Q: The target is RNA pyrophosphohydrolase from Ruthia magnifica subsp. Calyptogena magnifica: MIDSEGYRANVGIVITNDKQQVLLAKRLKQDSWQLPQGGIDFGESELDALFRELNEEIGLSFEHISILAKTPKWLRYDFPDYHIKHKQKPVCIGQKQVWFLLRLISNENNIKLNMHTQVEFDDWAWVDYWRPIEDVIDFKKPIYEDMLKALAPVLFNNQHKIPNQYLRPLKCSAIILDK

The starting nanobody, numbered sequentially along its chain, is: EVQLVESGGGLVQPGGSLRLSCAASGFIEFSVSFIHWVRRAPGKGEELVARIFPYNGKTYYADSVKGRFTISADISKNTAYLQMNSLRVEDTAVYYCARAGPAGTSSSPLGFLQHWGQGTLVTVSS

Here is the predicted structure of the unmutated complex.
Amino acid sequence: MIDSEGYRANVGIVITNDKQQVLLAKRLKQDSWQLPQGGIDFGESELDALFRELNEEIGLSFEHISILAKTPKWLRYDFPDYHIKHKQKPVCIGQKQVWFLLRLISNENNIKLNMHTQVEFDDWAWVDYWRPIEDVIDFKKPIYEDMLKALAPVLFNNQHKIPNQYLRPLKCSAIILDK
Amino acid sequence: EVQLVESGGGLVQPGGSLRLSCAASGFIEFSVSFIHWVRRAPGKGEELVARIFPYNGKTYYADSVKGRFTISADISKNTAYLQMNSLRVEDTAVYYCARAGPAGTSSSPLGFLQHWGQGTLVTVSS
């Protein structure tokens, strides 16, 4: 659903392991890696969308994860002009996202990319926490940087694990379970 | 800060019942993480007794308590409960309420639990 400002609501998923790596997934039949994400359907809460997307894309359920944090409010990004469907009504000019930081608490063998007929990804890997910023399509890089910086304090009490280029002040703080 | 406070422990005869409570505070989203009941018997390690995911009410029980114990949650009170029926001497332990936290830990089955209460003693004795 596109809001009055032209943004489509979306949830993003950052799944971590005990080495503080994150799950990065390869789009089906493309050399294109990204973090799992999906639209929030009409009438669906952020949590309902999170669990649905987690299951549809990665095959995990609430049993396999613990929710550690979320970004506090919509993180927005605009589409480049060539991506905008100008004749669509209402016009979608970008997305607004809430990102969830999850910890995998089950065996990684529970990750199943082919659980549903609408397969989104065909490979996955654990990567360094910051790696997704390098691999994602260019127009998403600023939002990945912003949300990963917002979530990083939840995992890293020590700044030595934060690359120098990301030590700039945070634009927002994550909402965490442990304060 | 996140806090978990157990209550309801005590002395009870075999076959008796107790209801433990776990009051949680400092959580913004109480419903979206498992609440665990874990026990330590004298001279023994930690045993997961039960857990609940309050958002959808899904529960899990150890085989040793299945059919006798019931875990539940009241989201409006940020509280989880463990109803313990048909108690046995073997149920004697300190009972802890616990949740996962941001400092993910070891590969052990309970290693993800960062937040623990102080424990409440349950003694089952004639």

A: All structures and outcomes here are computed predictions, untested by experiment.

Q: In the binder's CDR3, Pro102 grazes target Leu68, Val154 and Asp178. Does Pro102Tyr improve complementarity?

A: No, predicted binding worsens, so the starting design remains the current lead. The variant cannot be placed reliably; perhaps the loop needs proline's compact, rigid ring.

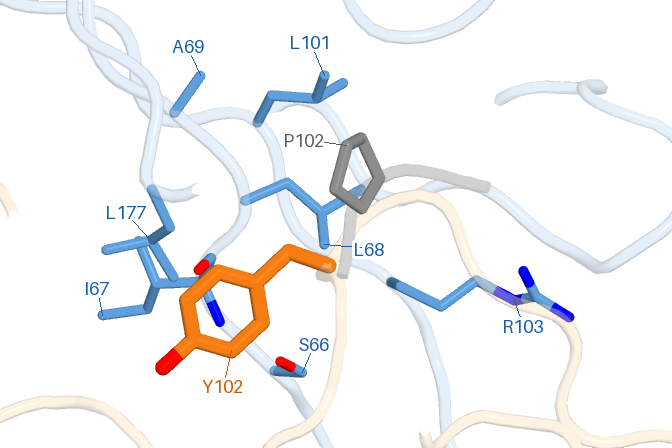
Pro102Tyr is overlaid on the earlier pose near target Leu68 and Arg103, with the old side chain gray, the new orange and target residues blue. Dashes in these pictures mark polar contacts in a single prediction; the text counts only contacts that most of the models share.

Q: Ser33 in CDR1 lightly touches target Ser66. Is Ser33Asn neutral?

A: No, it is predicted to be highly beneficial and becomes the current lead. Asn33 hydrogen-bonds to target Ser66, Asp178 and the Ile67 backbone, nestling against Ser66 and Ile67, while binder Ile28 gains target Leu177. The longer amide probably reaches partners that serine cannot.

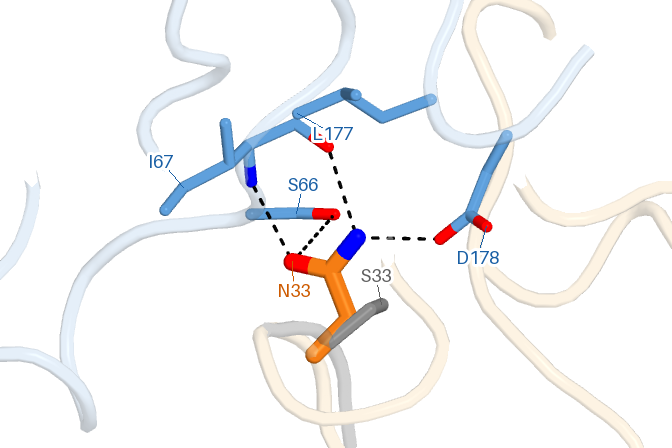
Ser33Asn is shown with target Ser66, Ile67 and Asp178.

Q: With Asn33 making those bonds, would Asn33Tyr be expected to bind less well than the current lead?

A: Yes, weaker binding is predicted, so asparagine stays. Tyrosine keeps only the bond to the target's Ile67 backbone, and binder Phe27 and Ile28 lose contacts. The ring seems a poor substitute for a compact amide.

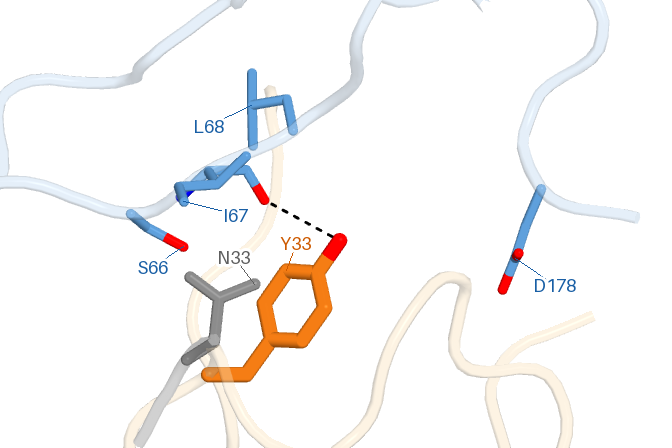
Asn33Tyr is shown with target Ser66, Ile67 and Asp178.

Q: Asn33Ser/Thr105Gly changes that asparagine and a CDR3 threonine that skims target Asp18 and Arg103. Is modelled binding better, or not?

A: Not. It is predicted to be far worse, with no dependable pose. Undoing the asparagine's gain could explain this, leaving the glycine's effect unknown.

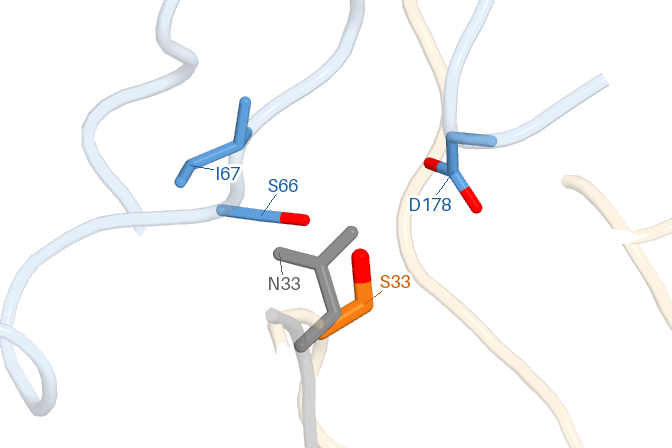
Asn33Ser appears beside target Ser66, Ile67 and Asp178.

Q: Tyr55 in CDR2 hydrogen-bonds to target Ser45 and Asp48 and rests on Leu47 and Phe51; binder Ala100 brushes target Ser66 and Asp178. Does Tyr55Phe/Ala100Arg improve the fit?

A: No, modelled binding worsens sharply, and the placement is uncertain. Losing the hydroxyl, adding a bulky charge, or both could be responsible.

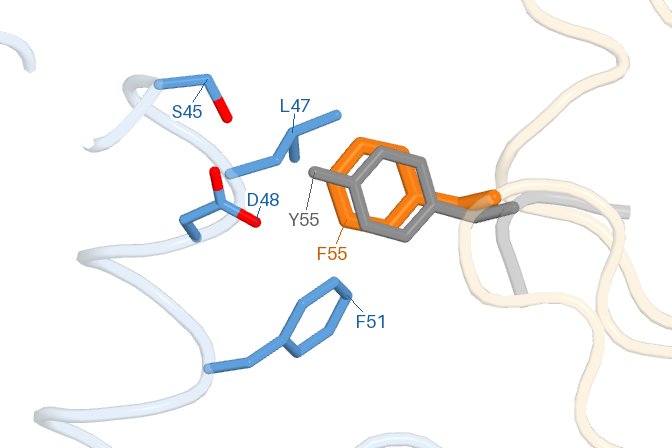
Tyr55Phe appears among target Ser45, Leu47, Asp48 and Phe51.

Q: Phe112 in CDR3 lies against target Arg103 and Ile105. Is Phe112Tyr neutral?

A: Yes, about neutral in the prediction, so the current lead stands. Tyrosine retains the contact with target Ile105, suggesting that the shared ring is what counts.

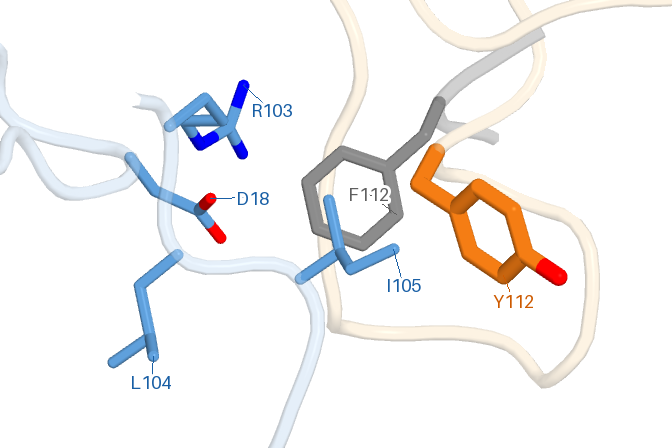
Phe112Tyr is drawn with target Arg103 and Ile105.

Q: In the current lead, Pro102 sits against target Leu68, Val154 and Lys179, and the binder's Gly104 backbone hydrogen-bonds to target Arg103. Would one expect Pro102Trp/Gly104Glu to bind less well?

A: Yes, much weaker binding is expected, and no trustworthy pose emerges. Proline and glycine both influence backbone shape, so either replacement might distort CDR3.

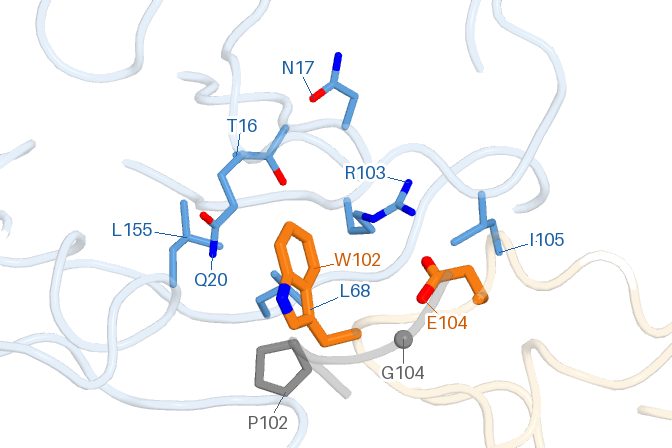
Pro102Trp/Gly104Glu is drawn near target Leu68, Arg103 and Leu155.

Q: Binder Arg99 forms a salt bridge with target Asp178, also a partner of binder Asn33. Is predicted binding better after Asn33Tyr/Arg99Ile?

A: No, it is computed to be far worse, without a reliable arrangement. Asn33Tyr is unfavorable alone, and removing the salt bridge may add to the cost.

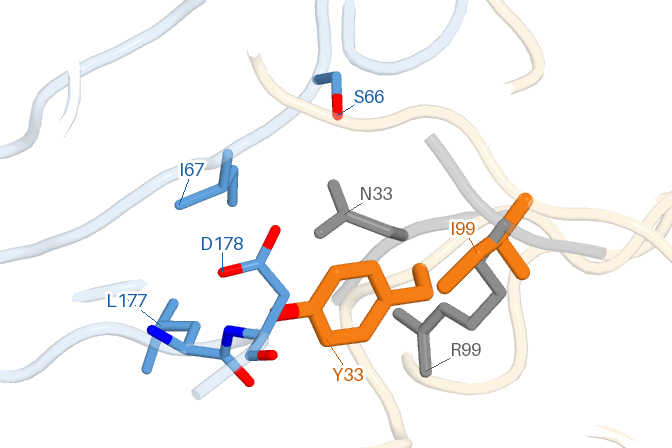
Asn33Tyr/Arg99Ile is shown with target Ser66, Ile67 and Asp178.

Q: Does Pro102Asp, replacing the ring beside target Leu68, Val154 and Lys179, improve complementarity?

A: No, predicted binding drops steeply, and the contacts are uncertain. A charge may suit this largely nonpolar patch poorly, though tyrosine's earlier loss suggests that proline's shape also matters.

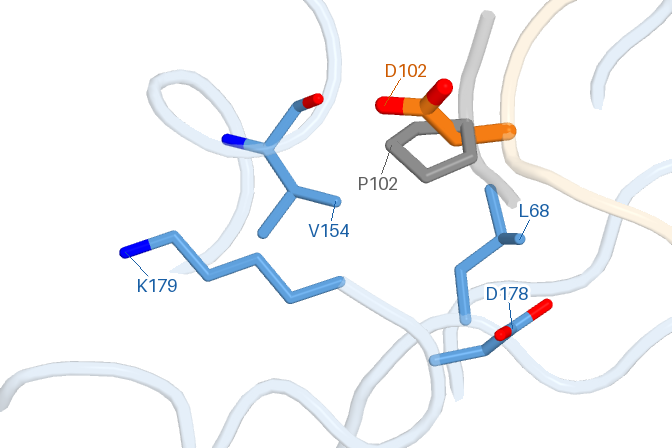
Pro102Asp appears near target Leu68, Val154 and Lys179.

Q: Ala103 in CDR3 has no consistent target contact. Is Ala103Leu a neutral mutation?

A: Yes, modelled binding is about the same, and alanine stays. Leucine only grazes target Gln20 and Leu155, probably too lightly to help.

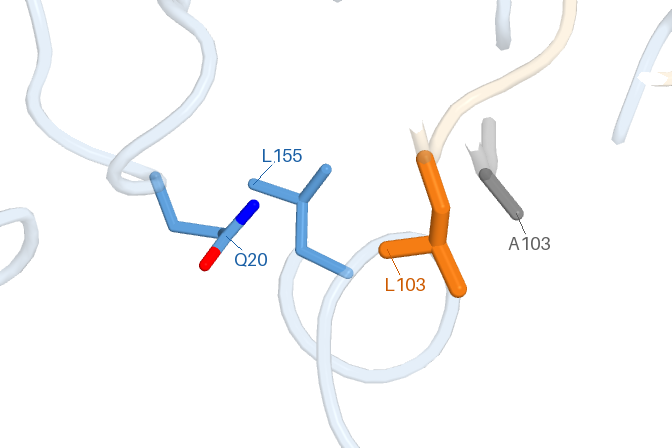
Ala103Leu appears beside target Gln20 and Leu155.

Q: Glu29 in CDR1 leans on target Leu177, and Gln114 in CDR3 just reaches target Lys179. Is Glu29Val/Gln114Trp expected to bind less well?

A: Yes, far weaker binding is predicted. There is no credible pose, and those modest contacts do not explain so large a loss.

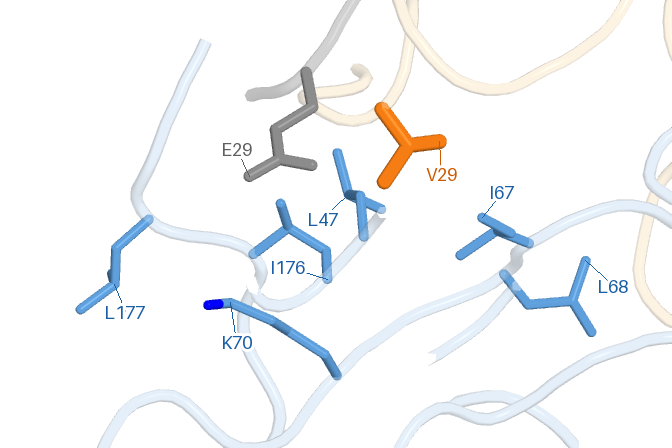
Glu29Val is drawn with target Leu47, Lys70 and Leu177.

Q: Ser106 in CDR3 hydrogen-bonds to target Asp18 through both backbone and side chain. Is computed binding better after Ser106Asn, or not?

A: Better, the prediction says, and this becomes the current lead. Asn106 keeps the backbone bond, fits against target Asp18 and Ile105, and hydrogen-bonds to target Arg103 and the Leu104 backbone. Binder Thr105 gains a bond to target Asp18, while binder Phe112 leaves target Arg103. The amide, both donor and acceptor, likely supports this wider network.

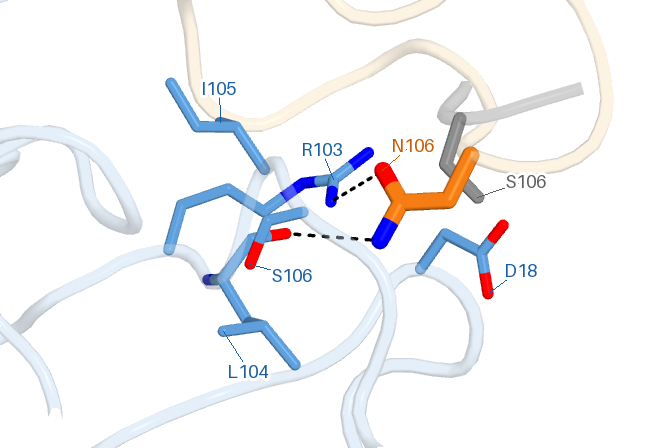
Ser106Asn is shown among target Asp18, Arg103, Leu104 and Ile105.

Q: Binder Glu29 touches target Leu177, and the binder's Gly104 backbone bonds to target Arg103. Does Glu29Leu/Gly104Ser improve the fit?

A: No, predicted binding is much worse. Leu29 meets target Ile67 and Ala69, and Ser104 bonds to target Arg103. However, binder Asn33 and Pro102 lose packing against target Ser66 and Leu68 respectively, and binder Thr105 loses its hydrogen bond. These losses apparently outweigh the new contacts.

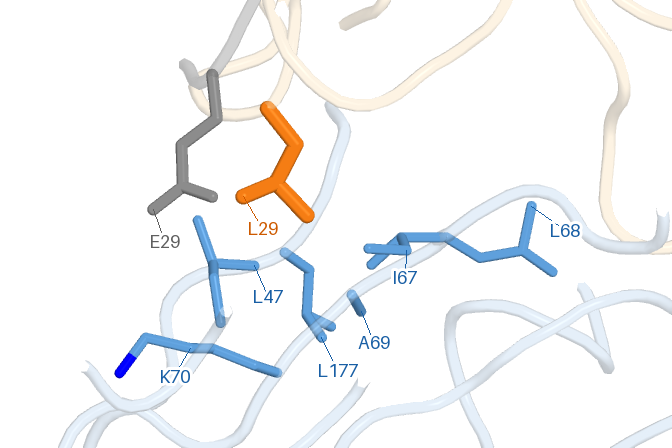
Glu29Leu appears with target Ile67, Ala69 and Leu177.

Q: Gly101 in CDR3 makes glancing contact with target Leu68 and Arg103. Is Gly101Glu neutral?

A: No, it is computed to be strongly detrimental. Glutamate finds no stable partner and the binder shifts. Its Tyr55 gains a bond to the target's Asp48 backbone, but its Asn33 loses the bonds to target Ser66 and Ile67. There may be no room for this side chain.

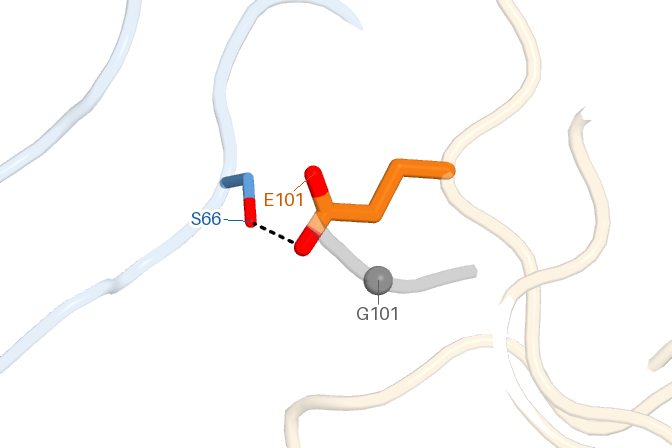
Gly101Glu is shown with target Ser66, the old binder overlaid on the new pose.

Q: In CDR1, Ile28 contacts target Ile175 and Leu177, and Val32 contacts target Leu47 and Ile67. Would one expect Ile28Phe/Val32Ala to bind less well?

A: No, better binding is expected, making this the current lead. Phe28 lies along the target strand from Ile67 to Lys70, and Ala32 meets target Leu47 and Phe51. A broad ring with a smaller neighbor may seat the loop better, but this round cannot separate the two mutations.

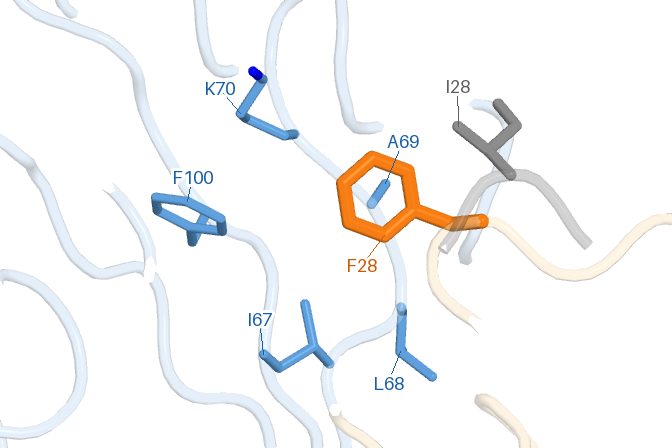
Ile28Phe is shown with target Ile67 to Lys70, the old binder overlaid on the new pose.

Q: Binder Phe34 rests on target Phe62 and Glu63, and binder Phe112 on target Ile105. Is modelled binding better after Phe34Met/Phe112Asp?

A: No, it is predicted to be far worse. Met34 keeps only target Phe62, while Asp112 keeps target Ile105 and forms a salt bridge with Arg103. Binder Tyr60 and Thr105 lose hydrogen bonds, and Asn33 loses some packing. The new charge pair seemingly cannot compensate.

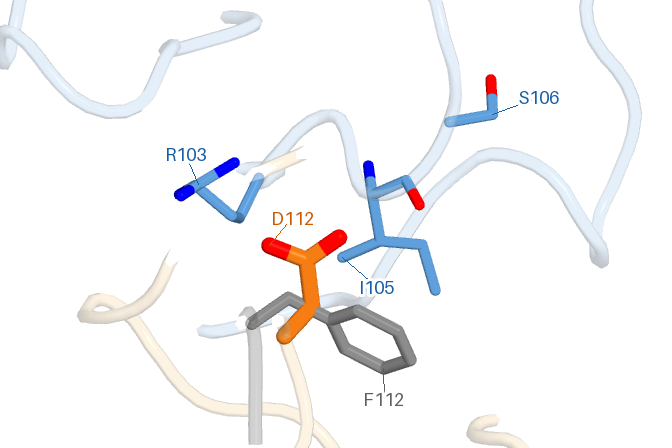
Phe112Asp is drawn with target Arg103, Ile105 and Ser106.

Q: Which design ranks highest overall?

A: The one carrying Ile28Phe/Val32Ala/Ser33Asn/Ser106Asn, which has a confidently modelled interface and is predicted to bind far better than the start: EVQLVESGGGLVQPGGSLRLSCAASGFFEFSANFIHWVRRAPGKGEELVARIFPYNGKTYYADSVKGRFTISADISKNTAYLQMNSLRVEDTAVYYCARAGPAGTNSSPLGFLQHWGQGTLVTVSS

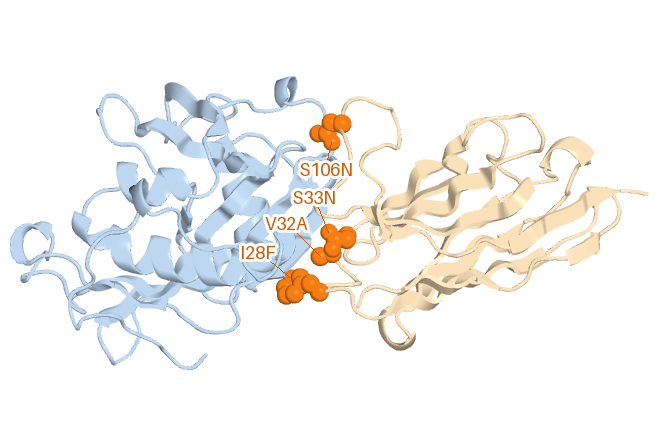
The final complex shows the target in pale blue and the binder in pale orange, with side chains that differ from the start as orange spheres.

Q: What does this target want from a binder?

A: The predictions favor compact amides that reach both side chains and backbone: binder Asn33 at target Ser66 and Ile67, and binder Asn106 at target Arg103 and Leu104. In CDR1, they favor aromatic Phe28 paired with small Ala32. The binder's Phe34, Phe53 and Tyr55 cover the target's nonpolar Leu47, Phe51 and Phe62, while its Tyr55 and Tyr60 bond to target Asp48 and Glu63, though no round isolates these residues.

In CDR3, they favor keeping Gly101 and Pro102, and accept phenylalanine or tyrosine at 112. They argue against acidic residues at 101 or 102, large rings at 33 or 102, and mutations that gain a local contact while disturbing the hydrogen-bond networks elsewhere.